Antibody variants against a type VI secretion system protein

An arginine on a beta strand stood at the heart of this site, with a second arginine and a patch of aromatic and leucine side chains nearby. It belonged to our target, a type VI secretion system protein from Alphaproteobacteria, and the binder was an antibody Fv. Every structure and outcome here was a computed prediction, with nothing measured at the bench.

The target: MDSPVAVDLVFVMDADALQGVANLSAAQWFKDKGQLLLAYPTGLRVRSFELVPRRSLAYPLAAADEGVAALVFAHYPTPGTHRARVDRLKSVNVRLGRNAFTIEPGQ

The starting design: VH: QITLKESGPTLVKPTQTLTLTCTFSGFSLSSSDMEVSWIRQPPGKALEWLASIYDGGATQNNPSLKSRLTVTKDTSKNQVVLTMTNMDPVDTATYYCARLVIGPNQQFIFGIWGQGTLVTVSS VL: DIQMTQSPSSLSTSVGDRVTITCRASQDINKYLAWYQQKPGKAPKLLIYAASTLQSGVASRFSGSGSGTDFTFTISSLQPEDVATYFCQQDFRAPFTFGQGTKLEIK

Backbone model:
Amino acid sequence: MDSPVAVDLVFVMDADALQGVANLSAAQWFKDKGQLLLAYPTGLRVRSFELVPRRSLAYPLAAADEGVAALVFAHYPTPGTHRARVDRLKSVNVRLGRNAFTIEPGQ
Amino acid sequence: QITLKESGPTLVKPTQTLTLTCTFSGFSLSSSDMEVSWIRQPPGKALEWLASIYDGGATQNNPSLKSRLTVTKDTSKNQVVLTMTNMDPVDTATYYCARLVIGPNQQFIFGIWGQGTLVTVSS
Amino acid sequence: DIQMTQSPSSLSTSVGDRVTITCRASQDINKYLAWYQQKPGKAPKLLIYAASTLQSGVASRFSGSGSGTDFTFTISSLQPEDVATYFCQQDFRAPFTFGQGTKLEIK
Repeated sequence: MDSPVAVDLVFVMDADALQGVANLSAAQWFKDKGQLLLAYPTGLRVRSFELVPRRSLAYPLAAADEGVAALVFAHYPTPGTHRARVDRLKSVNVRLGRNAFTIEPGQ
Repeated sequence: QITLKESGPTLVKPTQTLTLTCTFSGFSLSSSDMEVSWIRQPPGKALEWLASIYDGGATQNNPSLKSRLTVTKDTSKNQVVLTMTNMDPVDTATYYCARLVIGPNQQFIFGIWGQGTLVTVSS
Repeated sequence: DIQMTQSPSSLSTSVGDRVTITCRASQDINKYLAWYQQKPGKAPKLLIYAASTLQSGVASRFSGSGSGTDFTFTISSLQPEDVATYFCQQDFRAPFTFGQGTKLEIK
């Protein structure tokens, strides 16, 4: 039975916020998310999704971006960082496997 | 031109489950136009975003209603379905589906709306 | 949740007058604000997004400005067809929230 996985797209709006989140694992991100959003009320813009394995998220990133980075965190229970940096892509396709996700080129 | 239409029951009883269908028309099945949001408006009150579903099947739900909402889609039928459990009289509202548009600066805006369907929750 | 407060709740003015409606966010939302028009018995219509960008096909008498917490919507010269309720909406963070609306009438 494939349970839903929380997936956060995190748009990092300034350098201070980037220092706070860029090296977090997904486990650390989801554990501390509430506190991080309070610490960086304007530095982090978050889009939160739920996906089941074998499904994907397609999201355009190509914009006049005011931020300094974009990150994907996926809340898998398995060991691993479960983080990807995606700010160099024009769009992202986050494809969920059972225990990990992949980043694929968008259409 | 793209249009959206909500369909489903107009009257439900408290504790029942509401199922609403949003049907797209005016575009091809291979279009990325399947990004849809559900938004409701109680009589005389502000609009409330409920949930969104994206190309690829990812969903995003209003946290205050998360356990009650399920959104699914059938791309072959250009349909999106909202299921909302445990209905209560406070859920009486006009329910809209709207096409979600993600703008150049990652805006999340509702560019095309269905006509809406009034759902009354009453004993 | 980010609360959106509109002012005034209603107003009545004459054809040709300048109309100003304000929207205040409970926290800094950068420019992630949209304005909608809703006529009685009809669905909302998007007018402005990103605080100041006019949606394609929308009359140039409509404009928006602001960033951070304070936003303004302006109709430069009120026309009879502009009788409607106007809403702001933030898209900085979910849940995406709307103002309570401003009902605009002609004297």

H: and L: mark the binder's heavy and light chains, each numbered sequentially, and target residues carry no prefix. At the start, our arginine, Arg47, lay against H:Phe108 and L:Phe96, and its neighbour Arg45 against L:Tyr32 and L:Phe92. CDR-H2 covered Phe49, Leu51 and Leu57, while CDR-H3 reached Phe11 and Tyr59.

1. Relative to the start, threonine in place of H:Gln107 and tyrosine in place of L:Phe96 greatly strengthened the predicted association. In CDR-L3, tyrosine kept the packing against Arg47 and added a hydrogen bond, presumably through its hydroxyl. In CDR-H3, threonine brushed both arginines, where glutamine had made no steady contact. Either mutation could have been responsible, and both entered the running best.

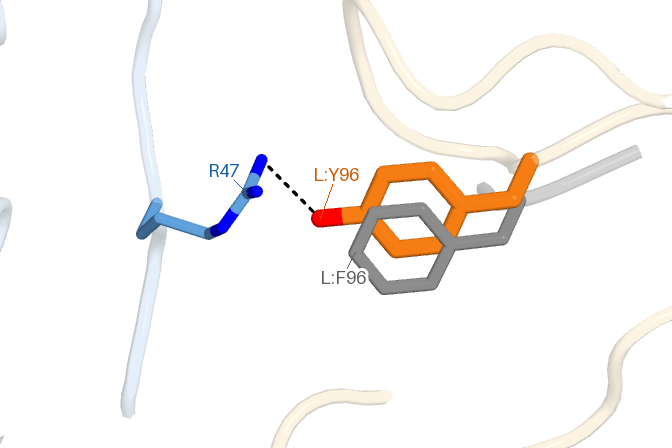
Tyrosine in place of L:Phe96 beside Arg47, with the old side chain gray, the new one orange and the target blue. Each close-up shows one of several predicted models, with close polar atoms joined by dashes; the description keeps to bonds found in a majority of the models.

2. The variant with asparagine in place of H:Ile102, tryptophan in place of L:Tyr32 and valine in place of L:Arg93 showed sharply reduced predicted binding. No reliable pose emerged. Previously, isoleucine had rested on Tyr59 and Pro60, tyrosine had hydrogen-bonded to Arg45, and L:Arg93 to the backbone of Tyr40, Pro41 and Leu44. A valine side chain cannot donate such bonds, which was one possible cost.

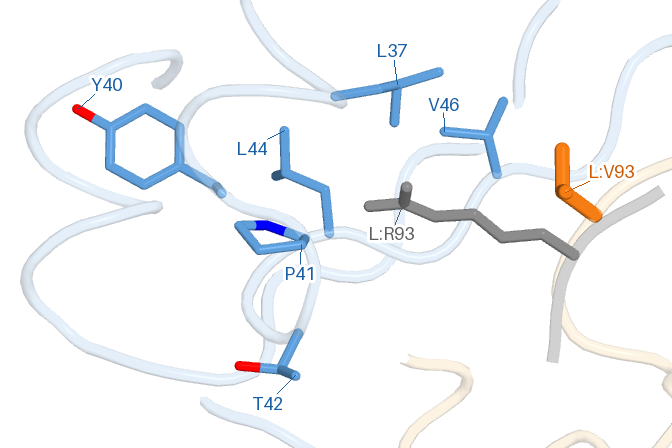
Valine in place of L:Arg93, near Leu37, Tyr40, Pro41 and Leu44.

3. Next came glutamate in place of H:Gly56, isoleucine in place of H:Thr107 and phenylalanine in place of L:Tyr96; computed affinity fell far below the running best. The complex could not be placed with confidence. Glycine in CDR-H2 had grazed Leu51, Arg55 and Ser56, perhaps leaving little room for glutamate, and the other mutations removed hydroxyls near Arg47.

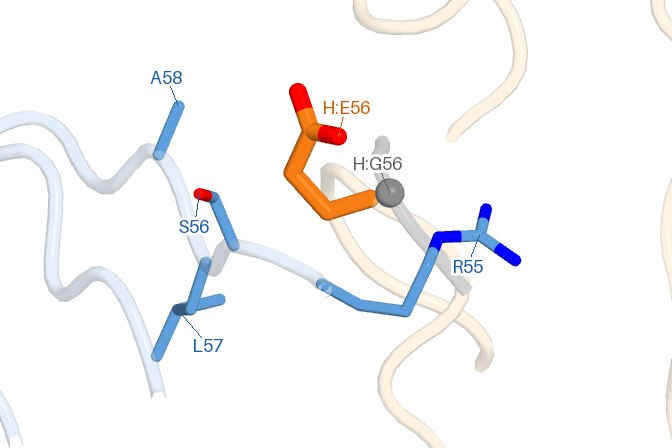
Glutamate in place of H:Gly56, laid onto the earlier pose beside Arg55, Ser56 and Leu57.

4. Isoleucine in place of H:Gln106, histidine in place of L:Asp28 and glutamate in place of L:Phe92 were expected to weaken binding severely. Glutamine had packed against Phe11 and hydrogen-bonded to Tyr59 and the Pro60 backbone, a polar role that isoleucine could hardly fill. Both light-chain residues had touched Thr42, and the phenylalanine also Arg45. The new contacts remained uncertain.

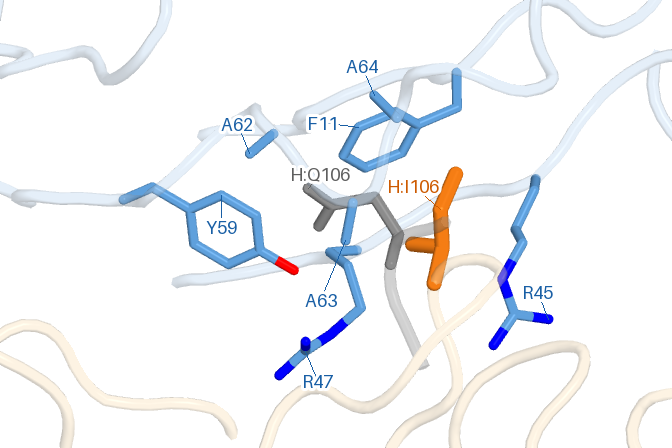
Isoleucine in place of H:Gln106, among Phe11, Arg45, Arg47 and Tyr59.

5. Relative to the running best, asparagine in place of H:Gln106 and alanine in place of L:Asp91 greatly weakened the modelled association. There was no trustworthy structure to inspect. The shorter amide may have fallen short of Tyr59 and Pro60, and alanine lacked the charge behind aspartate's salt bridge to Arg45.

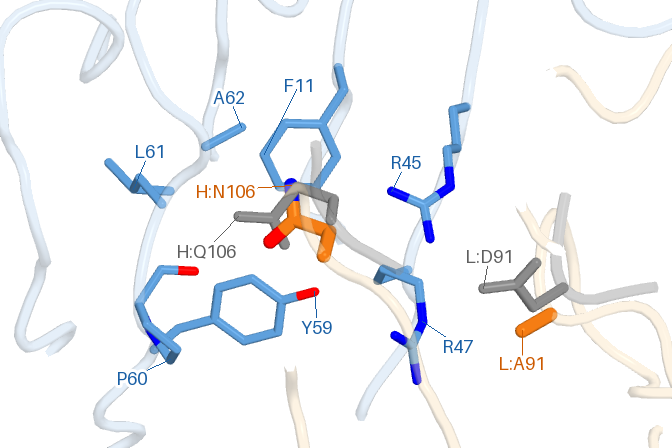
Asparagine in place of H:Gln106 and alanine in place of L:Asp91, with Arg45, Arg47, Tyr59 and Pro60.

6. The variant with leucine in place of H:Asn105, lysine in place of L:Arg93 and phenylalanine in place of L:Tyr96 showed much poorer predicted binding. Its pose was unresolved. Asparagine had made a backbone hydrogen bond to Arg45. Lysine kept the charge but perhaps not arginine's bonding to the backbone around Pro41, and phenylalanine had no hydroxyl to offer Arg47.

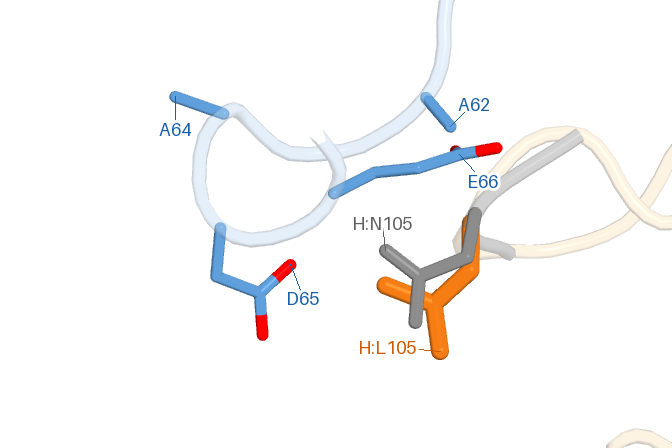
Leucine in place of H:Asn105, near Ala64, Asp65 and Glu66.

7. This round put serine in place of H:Thr59 and tyrosine in place of L:Phe92; predicted affinity dropped steeply relative to the running best. Threonine had paired backbone to backbone with Glu50, and phenylalanine had lain against Thr42 and Arg45. No dependable pose resulted, and the old contacts did not explain why such mild changes cost so much.

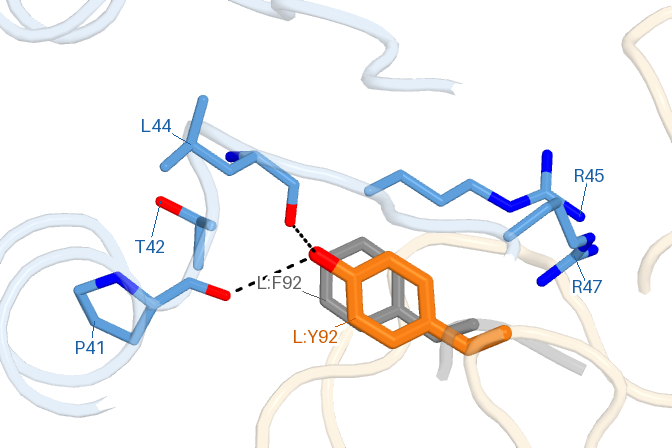
Tyrosine in place of L:Phe92, beside Thr42, Arg45 and Arg47.

8. Lysine in place of H:Thr59 and histidine in place of H:Asn105 were expected to improve binding. Lysine preserved the backbone pairing with Glu50, while histidine traded a backbone hydrogen bond to Arg45 for packing against Glu66. Elsewhere, Arg47 gained a salt bridge from H:Glu35 and a hydrogen bond from H:Gln60, though it lost its bond to H:Gln106, so the benefit may have been indirect. Both mutations were carried forward.

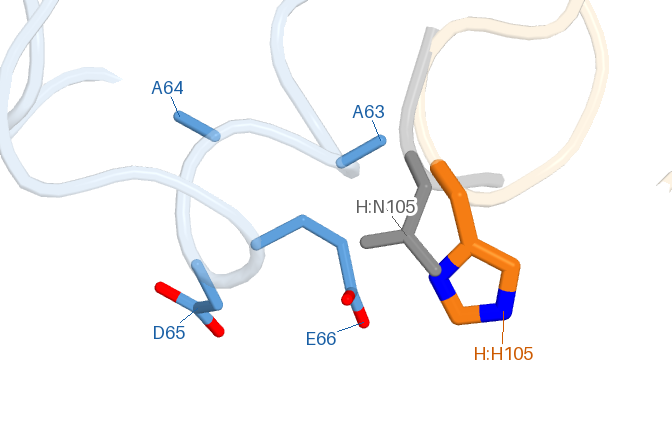
Histidine in place of H:Asn105, near Ala64, Asp65 and Glu66.

9. Relative to the new running best, isoleucine in place of L:Asp28 and serine in place of L:Asp91 greatly weakened the predicted association. Isoleucine in CDR-L1 still touched Thr42, and serine in CDR-L3 kept the backbone bond to Arg45, so the contacts offered no explanation. Removing negative charge opposite an arginine-bearing surface may have mattered.

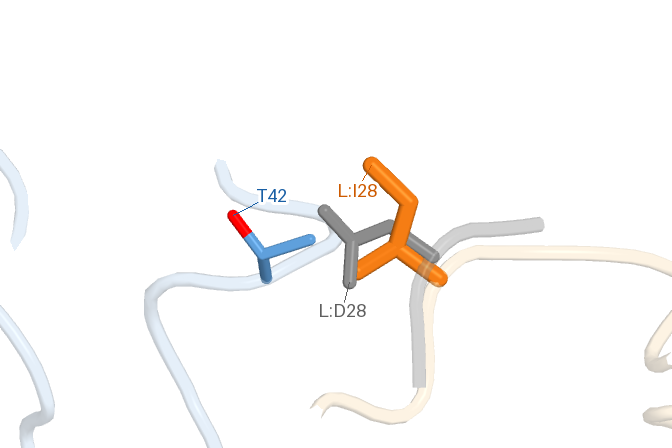
Isoleucine in place of L:Asp28, next to Thr42.

10. The variant with phenylalanine in place of L:Tyr32 and glutamate in place of L:Tyr96 showed greatly reduced binding in the prediction. Phenylalanine packed against Met13 and Arg45 but lost tyrosine's hydrogen bond to the latter. Glutamate formed a salt bridge with Arg47, which L:Tyr96 had by then only skimmed. Meanwhile the H:Glu35 bridge disappeared, suggesting that one acid had merely displaced another.

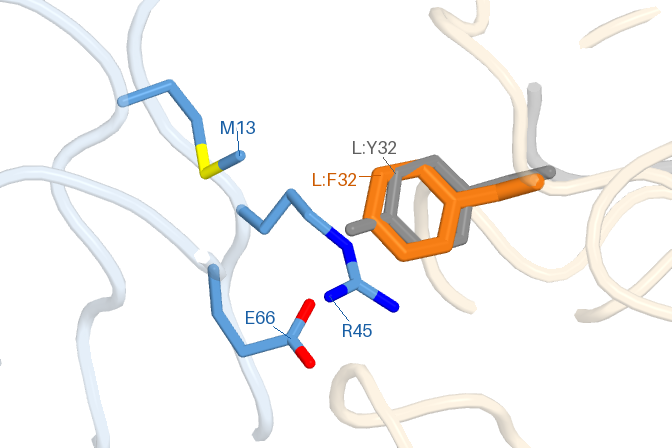
Phenylalanine in place of L:Tyr32, with Met13, Arg45 and Glu66.

11. Then came phenylalanine in place of H:Tyr54, methionine in place of H:Ala58 and threonine in place of H:Phe108; modelled affinity sank far below the running best. The new phenylalanine kept Phe49 but lost Leu57, Tyr59 and a bond to the backbone of the target's Ala58. Methionine added contact with Leu57, and threonine exchanged packing against both arginines for a hydrogen bond to Arg47. That arginine lost H:Glu35 and H:Gln60, plausibly a poor trade.

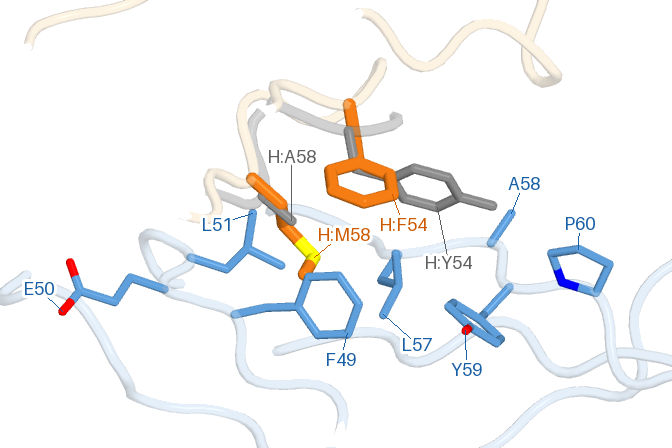
Methionine in place of H:Ala58 and phenylalanine in place of H:Tyr54, by Phe49, Leu51 and Leu57.

12. Leucine in place of H:Tyr54, asparagine in place of H:His105 and leucine in place of H:Phe108 were expected to improve binding. The leucines covered less than the rings had, but H:Leu54 held Phe49 and Leu57, and H:Leu108 held Arg47, so nonpolar packing apparently sufficed. Asparagine kept histidine's contact with Glu66 and added hydrogen bonds to its backbone and to Arg45, while L:Asp91 regained its salt bridge. The mutations joined the running best together, their separate contributions unknown.

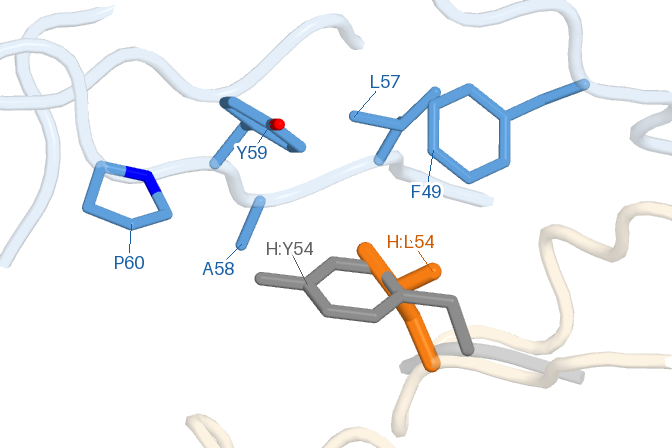
Leucine in place of H:Tyr54, with Phe49, Leu57 and Tyr59.

13. Relative to that running best, leucine in place of H:Lys59, tyrosine in place of H:Asn105 and histidine in place of L:Asp28 weakened the computed association. Leucine maintained the pairing with Glu50, and histidine the contact with Thr42. Tyrosine, however, gave up asparagine's hold on Glu66, and the bridge from H:Glu35 to Arg47 broke. Either loss could have contributed.

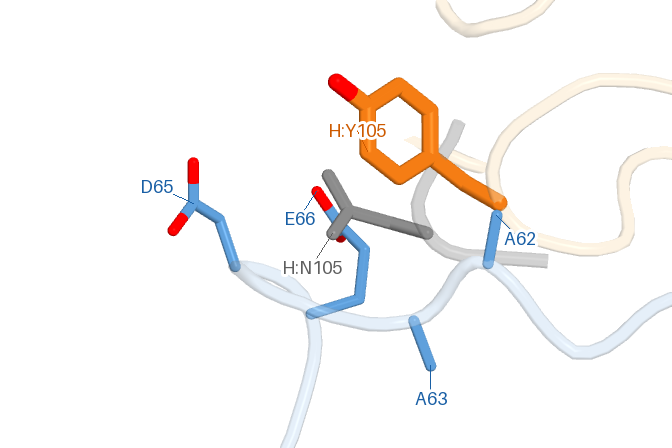
Tyrosine in place of H:Asn105, near Ala63, Asp65 and Glu66.

14. The variant with phenylalanine in place of both H:Asn105 and H:Gln106 showed far weaker predicted binding. The rings found plenty to touch, including Leu9, Phe11, Phe49 and Leu61. Yet the hydrogen bonds to Tyr59 and the backbones of Pro60 and Glu66 vanished, as did the H:Glu35 bridge. Extra hydrophobic contact seemed a poor substitute for those polar partners.

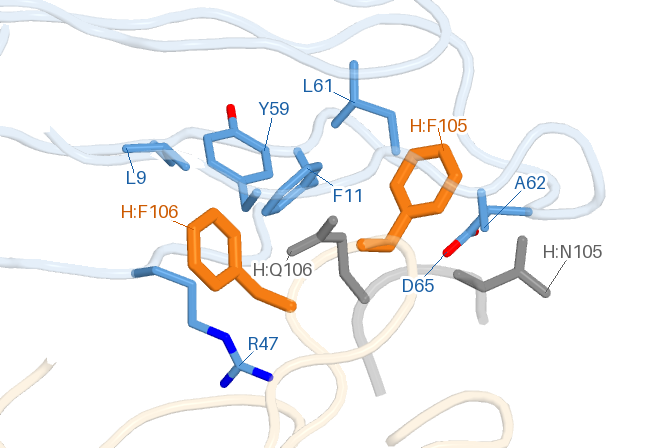
Phenylalanine in place of H:Asn105 and H:Gln106, with the old binder laid onto the new pose near Phe11, Arg47 and Tyr59.

15. This round put asparagine in place of H:Glu35, leucine in place of H:Ala58 and glutamine in place of L:Asp91; expected affinity decreased greatly relative to the running best. No convincing pose was found. Neutral amides could not reproduce the salt bridges to Arg47 and Arg45, and leucine may have crowded the spot where alanine had met Phe49, Leu51 and Leu57.

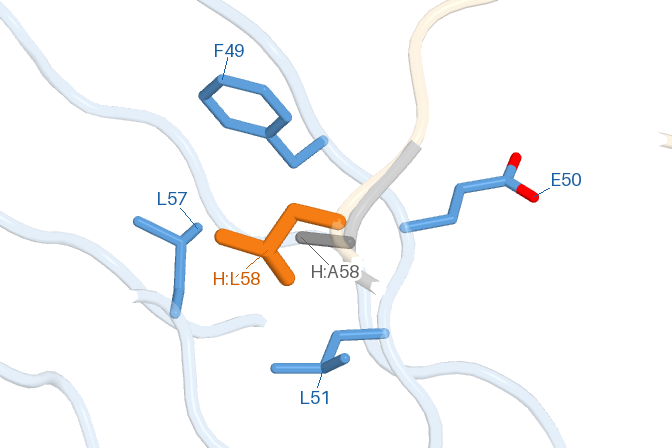
Leucine in place of H:Ala58, laid onto the earlier pose beside Phe49, Leu51 and Leu57.

16. Phenylalanine in place of H:Asn105 and alanine in place of L:Phe92 were expected to weaken binding. The new ring lay against Ala64 and Glu66 without asparagine's bond to the Glu66 backbone. Alanine lost the packing against Arg45, and its backbone bond moved to Arg47, which parted from H:Glu35. Both arginines may therefore have been less well seated.

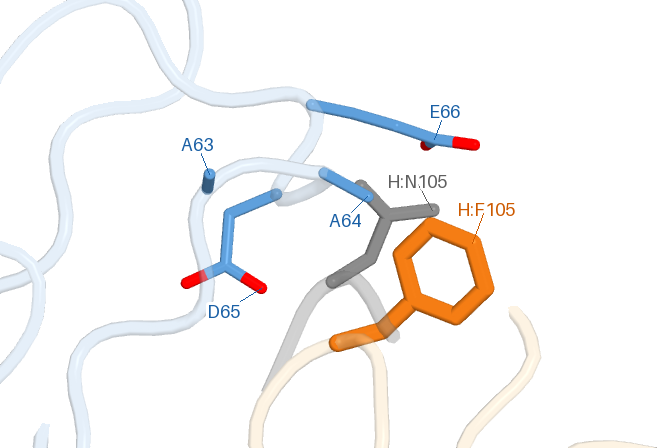
Phenylalanine in place of H:Asn105, near Ala64, Asp65 and Glu66.

The best design overall came from round 12, with a confidently modelled interface and far better predicted binding than the start. It differed from the start by H:Leu54, H:Lys59, H:Thr107, H:Leu108 and L:Tyr96.

The final design: VH: QITLKESGPTLVKPTQTLTLTCTFSGFSLSSSDMEVSWIRQPPGKALEWLASILDGGAKQNNPSLKSRLTVTKDTSKNQVVLTMTNMDPVDTATYYCARLVIGPNQTLIFGIWGQGTLVTVSS VL: DIQMTQSPSSLSTSVGDRVTITCRASQDINKYLAWYQQKPGKAPKLLIYAASTLQSGVASRFSGSGSGTDFTFTISSLQPEDVATYFCQQDFRAPYTFGQGTKLEIK

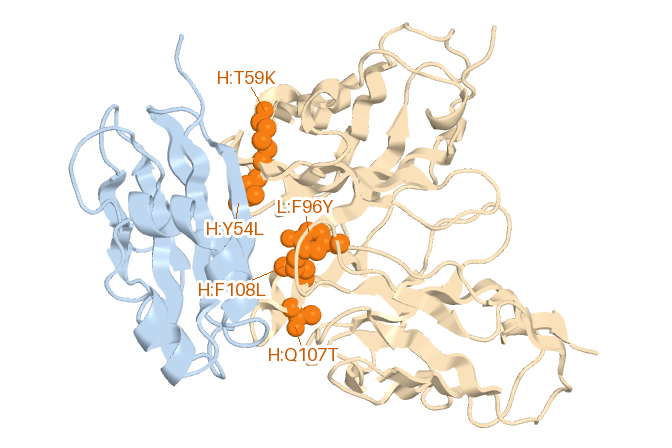
The whole final complex, with the target pale blue, the binder pale orange and the side chains that differ from the start as orange spheres.

So what did this target want? The predictions favored giving each arginine both an acid and a nonpolar surface: H:Glu35 and H:Leu108 for Arg47, with hydrogen bonds from H:Gln60 and L:Tyr96, and L:Asp91 with the rings of L:Tyr32 and L:Phe92 for Arg45. In CDR-H3 they favored amides, H:Asn105 toward Glu66 and the longer H:Gln106 toward Tyr59 and Pro60, beside nonpolar H:Ile102. Around Phe49 and Leu57 they favored the compact set of H:Leu54, H:Gly56 and H:Ala58, while Glu50 took a backbone bond from H:Lys59 and a salt bridge from framework H:Lys66.

Because mutations always came in groups, advice on any single position remained an inference. With that caution, the predictions argued against neutralizing the binder's acids, enlarging H:Gly56 or H:Ala58, replacing L:Phe92 or L:Arg93, stripping the hydroxyl from L:Tyr32 or L:Tyr96, and exchanging H:Asn105 or H:Gln106 for large hydrophobic side chains.